The target is SAMN05216562_1276, a UPF0102 family protein from Pseudomonadota.

Target sequence: MKLFKRTAGADSVGARMEEAAARYLQAAGLTLIERNFRSRRGEIDLIARDEDTVVFAEVRYRRSDRFGSAGATVDARKQQKLLATAHSYLQQKKLDCPCRFDVIAIDGATDGEGQNIQWIKNAFGA

The binder is an antibody Fv, starting as: VH: QVQLVQSGAEVKKPGASVKVSCKAFGYTFTNSRTHWVRQAPGQGLEWVGWISMDSDETNYAQKFQGRVTMTRDTSISTAYMELSRLRSDDTAVYYCARRASGTPTLSIWGQGTMVTVSS VL: DIQMTQSPSSVSASVGDRVTIACRASESVFNLLNWYQQRPGKAPQLLIYAAKTLQSGVPSRFSGSGSGTDFTLTINSLQPEDFATYYCQQSFSQPWTFGGGTKLEIK

Here is the predicted structure of the unmutated complex.
């Protein structure tokens, strides 16, 4: 008989998916700078450096959806919040460097079945 | 074509150190990490760690922490791995490898350097 | 550390056969699973990455499947040049770890 672990709420799953995204970016060679940066306008899940470029990464998770993958577009209202929050970050840190917005799309069942990570560079902002 | 060429075989006594080099030929590894992987005779592959050719940052498997030092000389596109306080169970072929951009893979491998540790 | 378990440790097959090699991770590695081929006396060569994507130049008789913890490498219509040892490797969490290998012998 296989022991089934009960997963707490969506917050617990979300934290695990953000950690998975962070590990993926680090394994791909990026340096994590900050997680869960907040401003009055919103929150950025992961902030990383790719050479001279600051990367603002949005983590998206869909439980099990072959056709509605987590890599679907970030809607325009969310994009505006992310842009505003990124500008706050750059101002606060006094940075004048290239930047981009990436999406880390995570799909699959919460019990591990069918899990997949896709990194979408330059997902919006152009 | 990108190619990794390693230094020649080494024979060492227990307690000594060895430094293996890995020179890259061909262009363009921006944001490139050089990984080191070893293989004892008749055994599987074991990851040792990596060094960033851009920033000099390193990451070592815990098993090797304190005995391994990875360095690089960007002027000659060369990475080095030095392993100290050698033991007989460090006898292995040591490979350098690099990942392709975009996904975490080891797509380019050096030819390997045999390091033999014996009395 | 994430342990990678391969089975079988060796297999003997004839040219033209279909061979399947299994790889299991001790915890989910999502789709961050690579397959390498190592011919005797040579360095490993990347065969498949992201569980299912063939590296450039790899014949289509090779395929990968799986995600999470359970993965499979399949060789359809085995050829003499496929005599080698095959390794899976997870690249989700450091240290990166390899399976123990599967030696494929051609009858």
């Amino acid at each position: 008989m296989k022991l089934f672990k009960r997963t707490a709420g969506a917050d617990s799953v979300g934290a695990r998916m953000e950690e998975a995204a962070a590990r993926y970016l680090q394994a791909a060679g990026l340096t994590l700078i900050e997680r869960n940066f907040r401003s009055r306008r919103g929150e950025i899940d992961l902030i990383a450096r790719d050479e001279d470029t600051v990367v603002f990464a949005e983590v998206r998770y869909r439980r099990s959806d072959r056709f509605g993958s987590a890599g679907a577009t970030v809607d325009a209202r969310k994009q505006q919040k992310l842009l505003a929050t990124a500008h706050s970050y750059l101002q606060q840190k006094k940075l004048d460097c290239p930047c981009r917005f990436d999406v880390i799309a995570i799909d699959g069942a919460t019990d591990g079945e069918g899990q997949n990570i896709q990194w979408i560079k330059n997902a919006f902002g152009a | 074509q990108v190619q990794l060429v390693q230094s020649g075989a080494e024979v060492k006594k227990p307690g000594a150190s060895v430094k293996v080099s890995c020179k890259a030929f061909g262009y363009t590894f921006t944001n490139s990490r050089t990984h080191w992987v070893r293989q004892a005779p008749g055994q599987g592959l074991e990851w040792v760690g990596w060094i960033s050719m851009d920033s000099d940052e390193t990451n070592y498997a815990q098993k090797f922490q304190g005995r391994v030092t990875m360095t690089r000389d960007t002027s000659i596109s060369t990475a080095y791995m030095e392993l100290s306080r050698l033991r007989s169970d460090d006898t292995a072929v040591y490979y350098c490898a690099r990942r392709a951009s975009g996904t975490p893979t080891l797509s380019i491998w050096g030819q390997g350097t045999m390091v033999t540790v014996s009395s | 550390d994430i342990q990678m378990t391969q089975s079988p440790s060796s297999v003997s097959a004839s040219v033209g056969d279909r061979v399947t090699i299994a790889c299991r991770a001790s915890e989910s590695v999502f789709n961050l699973l690579n397959w390498y081929q190592q011919r005797p006396g040579k360095a490993p060569q990347l065969l498949i990455y992201a569980a299912k994507t063939l590296q450039s130049g790899v014949p289509s008789r090779f395929s990968g499947s799986g995600s999470g913890t359970d993965f499979t490498l399949t060789i359809n219509s085995l050829q003499p040049e496929d005599f080698a040892t095959y390794y899976c490797q997870q690249s989700f969490s450091q240290p990166w770890t390899f399976g123990g290998g599967t030696k494929l012998e051609i009858k």

Numbering runs sequentially along each chain, not by an antibody scheme. The site on the target includes a helical stretch from Met17 to Ala28, the acidic Asp50, Glu51 and Asp52, and strand residues such as Ile106, Gln115, Ile117 and Trp119. Every structure and effect on binding here is a computed estimate, not a measurement.

## Light 31

Problem: The starting design, our running best, has no reliable predicted position on the target, so its contacts are unknown. Suppose it acquires methionine in place of light Asn31, in CDR-L1. Which way does binding move?

Solution: Downward, by prediction. The mutant is no more firmly placed, so no contact explains the loss.

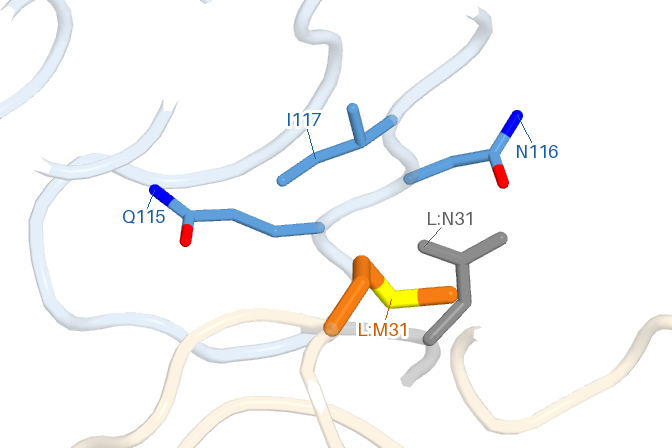
Methionine (orange) in place of light Asn31 (gray), with target Gln115, Asn116 and Ile117 in blue. The close-ups each come from a single predicted structure, whose polar contacts are dashed; the text follows the consensus of the predictions, so the two can differ.

## Heavy 104 and light 30

Problem: Take valine in place of both heavy Pro104 in CDR-H3 and light Phe30 in CDR-L1. Can you tell me whether this tends to improve or spoil binding?

Solution: It tends to spoil predicted binding. The placement remains uncertain, and we cannot divide the blame between the changes.

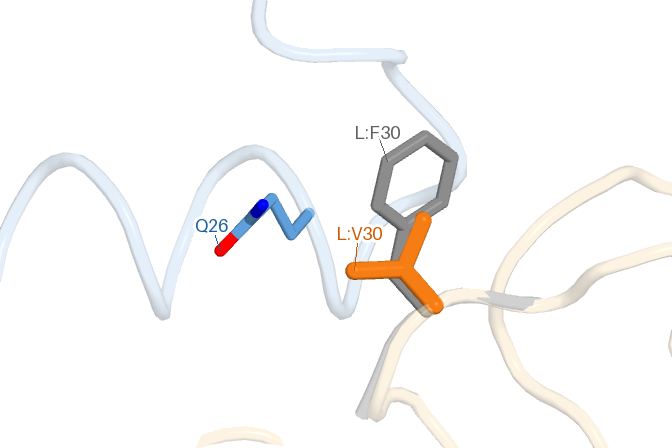
Valine in place of light Phe30, with target Gln26 and the earlier binder overlaid on the mutant's pose.

## Heavy 33 and light 30

Problem: How does a mutant with histidine in place of heavy Arg33, in CDR-H1, and tyrosine in place of light Phe30 stack up against the running best?

Solution: Behind it, as modelled. A positive charge is largely removed and a hydroxyl added, but we have no trustworthy interface to show which matters.

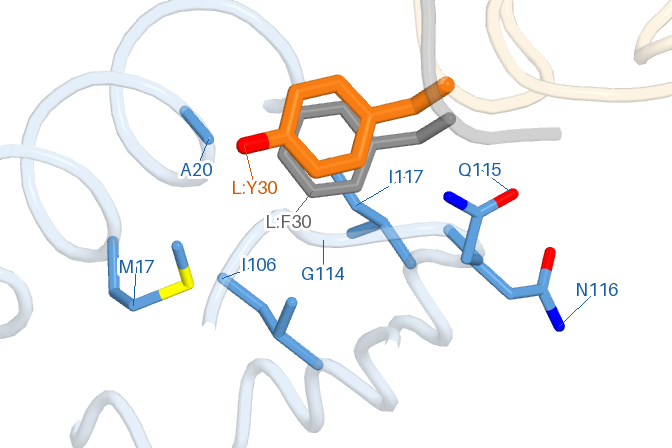
Tyrosine in place of light Phe30, with target Met17, Ala20, Ile106 and Ile117.

## Heavy 30 and 33, light 28

Problem: Now put histidine in place of heavy Thr30 and tryptophan in place of heavy Arg33, both in CDR-H1, with leucine in place of light Ser28 in CDR-L1. Is this a stronger binder?

Solution: No, it is predicted to be weaker. These larger side chains still leave the antibody without a definite seat.

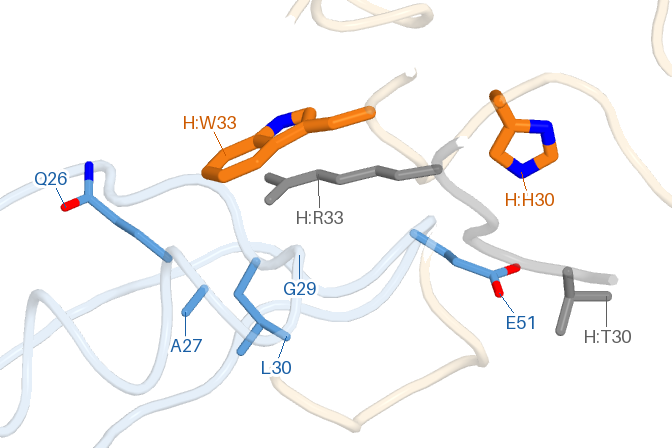
Tryptophan in place of heavy Arg33 and histidine in place of heavy Thr30, with target Gln26, Ala27, Gly29 and Glu51.

## Light 30

Problem: Evaluate tyrosine in place of light Phe30 alone: better binder, worse, or equivalent?

Solution: Worse, in the prediction. Perhaps the added hydroxyl is costly to bury, though the structure is too doubtful to tell.

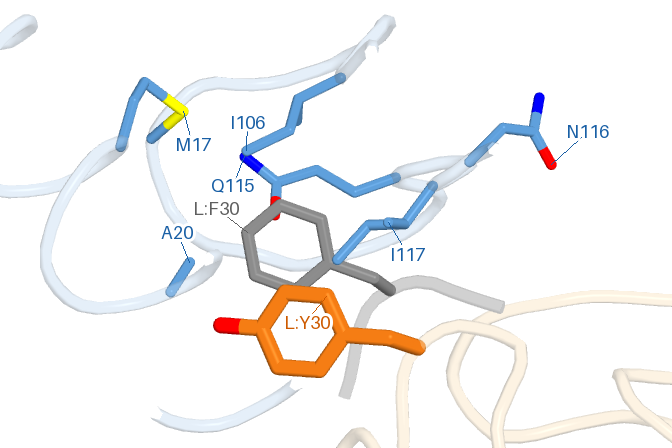
Tyrosine in place of light Phe30, with target Met17, Ala20, Ile106, Gln115 and Ile117.

## Heavy 33

Problem: Does phenylalanine in place of heavy Arg33, on its own, hurt or help?

Solution: It hurts computed binding, with no dependable contacts to say why. The starting design remains the running best.

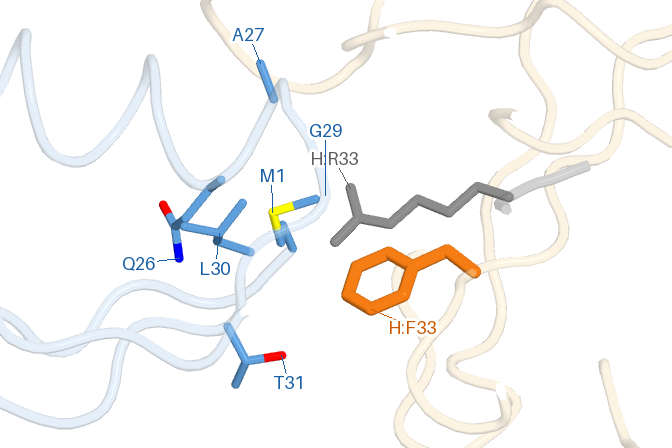
Phenylalanine in place of heavy Arg33, with target Gln26, Ala27, Gly29 and Leu30.

## Heavy 104

Problem: Suppose the running best acquires histidine in place of heavy Pro104, whose partners are unknown. Which way does binding move?

Solution: Upward, by prediction, and we carry this change forward. The antibody now takes a definite position. Heavy His104 hydrogen-bonds to the backbone of target Tyr24 and rests against Tyr24, Ala27, Ala28 and Trp119. Its ring probably suits this largely nonpolar patch while offering a hydrogen bond that proline's side chain cannot make. Removing proline may also free the loop.

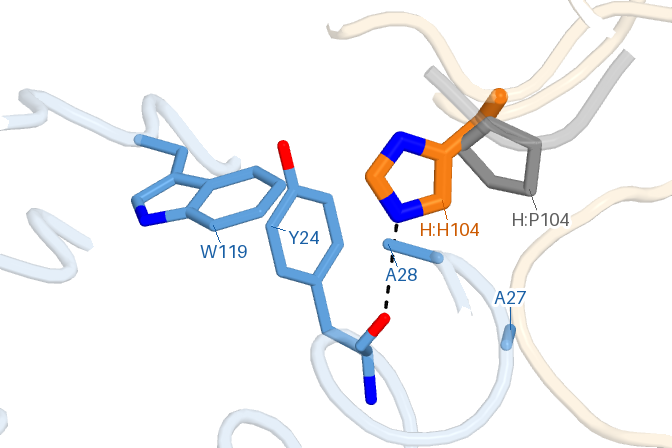
Histidine in place of heavy Pro104, with target Tyr24, Ala27, Ala28 and Trp119.

## Heavy 54, light 30 and 92

Problem: Consider glutamine in place of heavy Asp54, asparagine in place of light Phe30, and tyrosine in place of light Phe92. Asp54, in CDR-H2, lies near the like-charged target Glu51. Phe30 touches target Met17, Ala20, Ile106, Gln115 and Ile117, while Phe92, in CDR-L3, meets target Ala20, Arg23 and Ile117. Would you say these changes improve or spoil binding?

Solution: They spoil predicted binding badly, and the placement becomes uncertain again. Making both phenylalanine positions more polar plausibly costs more than relieving the repulsion gains, although no change is isolated here.

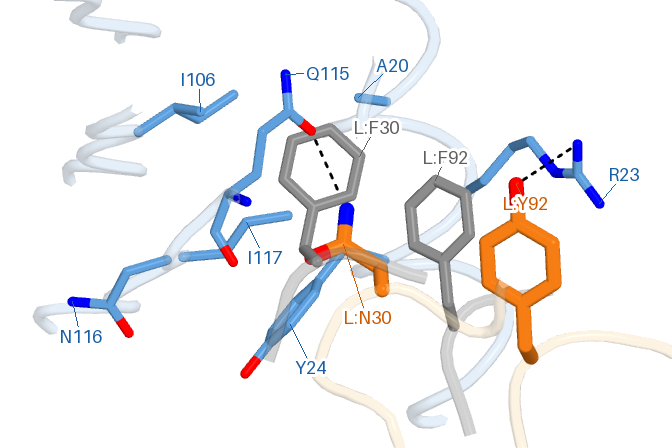
Asparagine in place of light Phe30 and tyrosine in place of light Phe92, with target Ala20, Arg23, Ile106 and Ile117.

## Light 93

Problem: Light Ser93, in CDR-L3, only grazes target Arg23. How does threonine in place of Ser93 compare with the running best?

Solution: It falls behind in the prediction and loses its clear placement. The extra methyl might crowd the loop, but so faint a contact does not explain the result.

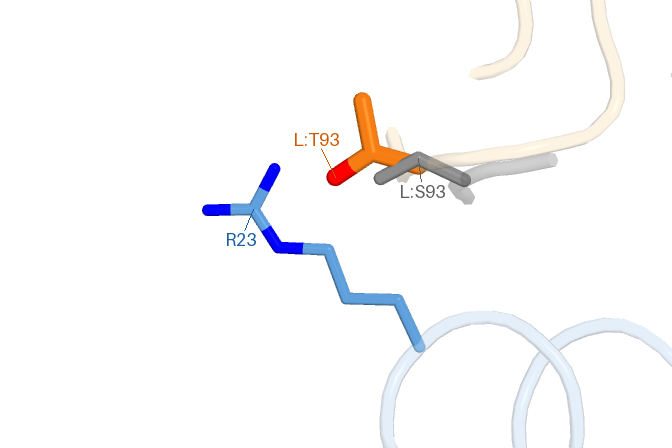
Threonine in place of light Ser93, with target Arg23.

## Heavy 33 and 104

Problem: Try isoleucine in place of heavy Arg33 and valine in place of heavy His104. Arg33 hydrogen-bonds to the target backbone at Gln26 and touches Gly29, while His104 occupies the target's Tyr24 and Trp119 patch. Is this mutant stronger?

Solution: No, it is modelled as far weaker, with no settled position. Neither new side chain can hydrogen-bond, which may be the reason, but their effects cannot be separated.

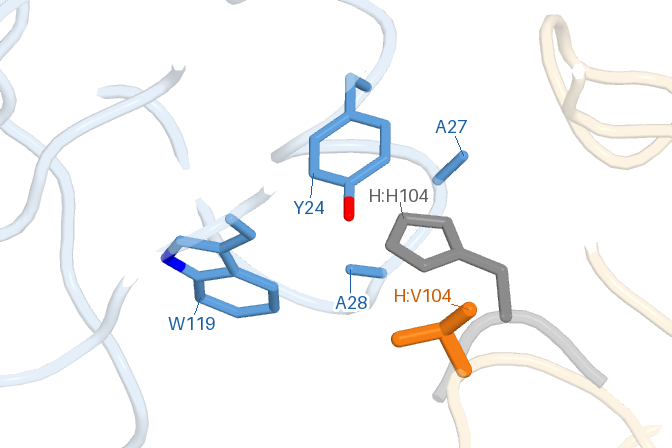
Valine in place of heavy His104, overlaid on the earlier design's pose, with target Tyr24, Ala27, Ala28 and Trp119.

## Heavy 54, 99 and 101

Problem: Evaluate tyrosine in place of heavy Asp54 together with, in CDR-H3, glutamine in place of Arg99 and arginine in place of Ser101. Asp54 sits near target Glu51, Arg99 hydrogen-bonds to the backbone of target Ala28, and Ser101 has no consistent partner. Better, worse, or equivalent?

Solution: Far better, as computed, and all three changes enter the running best. Heavy Tyr54 lies against target Glu51 and hydrogen-bonds to Asp52. Heavy Gln99 bonds to the backbone of target Ala27, and heavy Arg101 forms salt bridges with target Asp50 and Glu51.

Elsewhere, heavy Arg33 and Gly102 gain hydrogen bonds to the target backbone at Ala27 and Ala28 respectively, light Phe92 reaches target Tyr24, and heavy Asn31 lets go of target Glu51. Trading repulsion for attraction at the acidic patch is a likely explanation, but the credit belongs to the set.

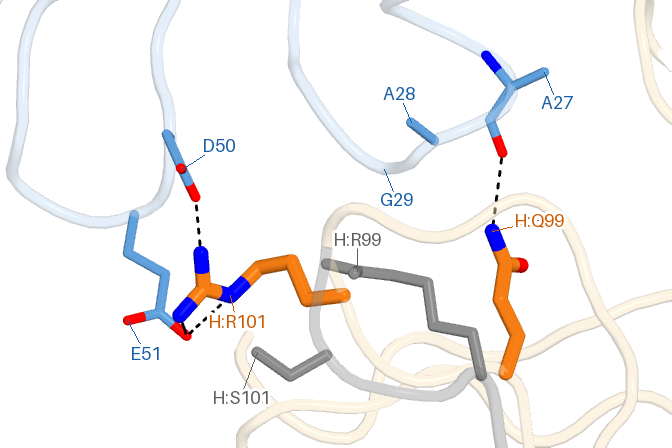
Glutamine in place of heavy Arg99 and arginine in place of heavy Ser101, with target Ala27, Ala28, Asp50 and Glu51.

## Light 92

Problem: Light Phe92 now sits against target Ala20, Arg23, Tyr24 and Ile117. Does arginine in place of Phe92 hurt or help?

Solution: It hurts predicted binding greatly. The arginine merely brushes target Ala20 and Ala27. Light Glu27 loses its salt bridge to target Arg23, and light Ser28 and Ser67 lose hydrogen bonds to target Gln115 and the Gly114 backbone. A positive charge presumably fits poorly on a mostly nonpolar surface beside another arginine.

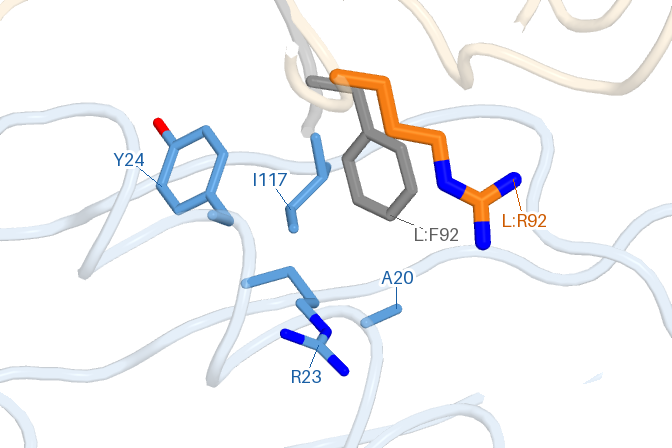
Arginine in place of light Phe92, with target Ala20, Arg23, Tyr24 and Ile117.

## Heavy 33 and light 32

Problem: Imagine phenylalanine in place of heavy Arg33 and valine in place of light Leu32. Arg33 bonds to the target backbone at Gln26 and Ala27 and touches Gly29. Leu32, in CDR-L1, leans on target Tyr24. Where does binding go?

Solution: Upward, by prediction, so both changes stay. Heavy Phe33 keeps the Gly29 contact without the hydrogen bonds, light Val32 still meets Tyr24, and light Gln94 gains a bond to the backbone of target Gln26. Phenylalanine alone set the starting design back, so either its effect depends on the interface built since, or valine supplies the gain.

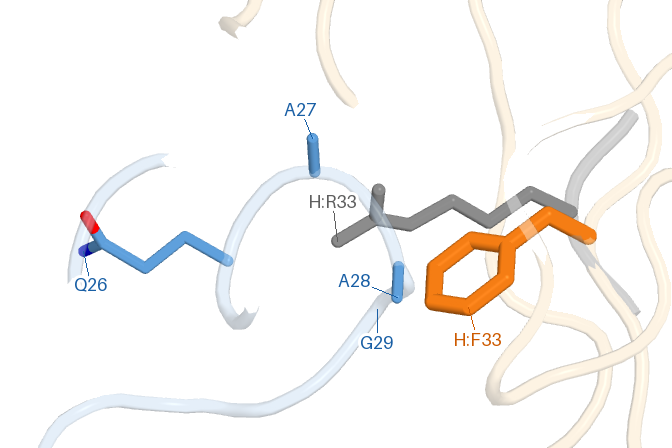
Phenylalanine in place of heavy Arg33, with target Gln26, Ala27, Ala28 and Gly29.

## Heavy 102

Problem: The backbone of heavy Gly102, in CDR-H3, hydrogen-bonds to target Lys121 and the backbone of Ala28. Can you tell me whether valine in place of Gly102 improves or spoils binding?

Solution: It spoils modelled binding severely. Valine makes neither bond and only skims target Tyr24, Trp119 and Lys121. Heavy Arg101 gains a bond to the backbone of target Ala28 but no longer packs against Glu51. Heavy Tyr54 loses its bond to target Asp52, and heavy His104 leaves target Trp119. The loop probably needs glycine's small size or flexibility to approach so closely.

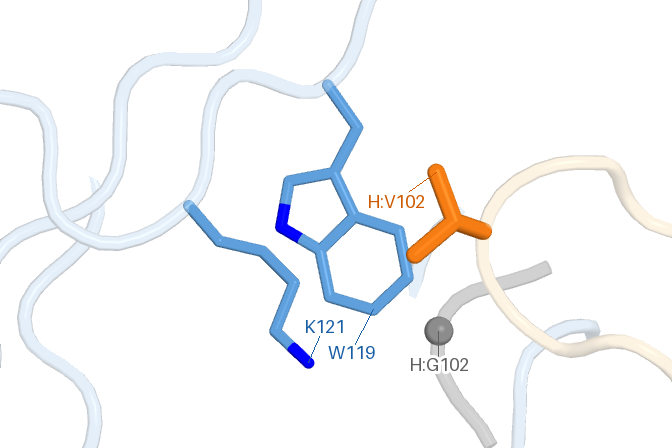
Valine in place of heavy Gly102, with target Trp119 and Lys121 and the earlier binder overlaid on the mutant's pose.

## What the target wants

The overall best design carries heavy Phe33, Tyr54, Gln99, Arg101 and His104, plus light Val32. It is predicted to bind far better than the start, through a confidently modelled interface.

Its sequence: VH: QVQLVQSGAEVKKPGASVKVSCKAFGYTFTNSFTHWVRQAPGQGLEWVGWISMYSDETNYAQKFQGRVTMTRDTSISTAYMELSRLRSDDTAVYYCARQARGTHTLSIWGQGTMVTVSS VL: DIQMTQSPSSVSASVGDRVTIACRASESVFNVLNWYQQRPGKAPQLLIYAAKTLQSGVPSRFSGSGSGTDFTLTINSLQPEDFATYYCQQSFSQPWTFGGGTKLEIK

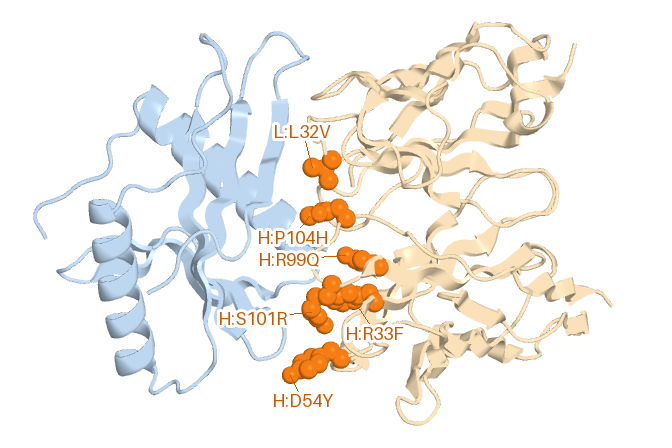
The whole final complex, with the target pale blue, the binder pale orange and side chains that differ from the start as orange spheres.

The predictions favor histidine at heavy 104, packing and hydrogen-bonding by target Tyr24 and Trp119. This is the only gain traced to a single change. Along the end of the target helix they favor glycine at heavy 102 and, as parts of combined changes, glutamine at heavy 99, phenylalanine at heavy 33 and valine at light 32. Facing the target's acidic patch, they favor a positive arginine at heavy 101 together with a neutral, hydrogen-bonding tyrosine at heavy 54.

On the light chain, they favor nonpolar rings at 30 and 92, over target Ala20 and Ile117, bordered by polar contacts from light Glu27, Ser28, Asn31, Ser67, Ser93 and Gln94. They argue against a positive charge at light 92, a hydroxyl on light Phe30, methionine at light 31, and branched side chains at heavy 102 or light 93.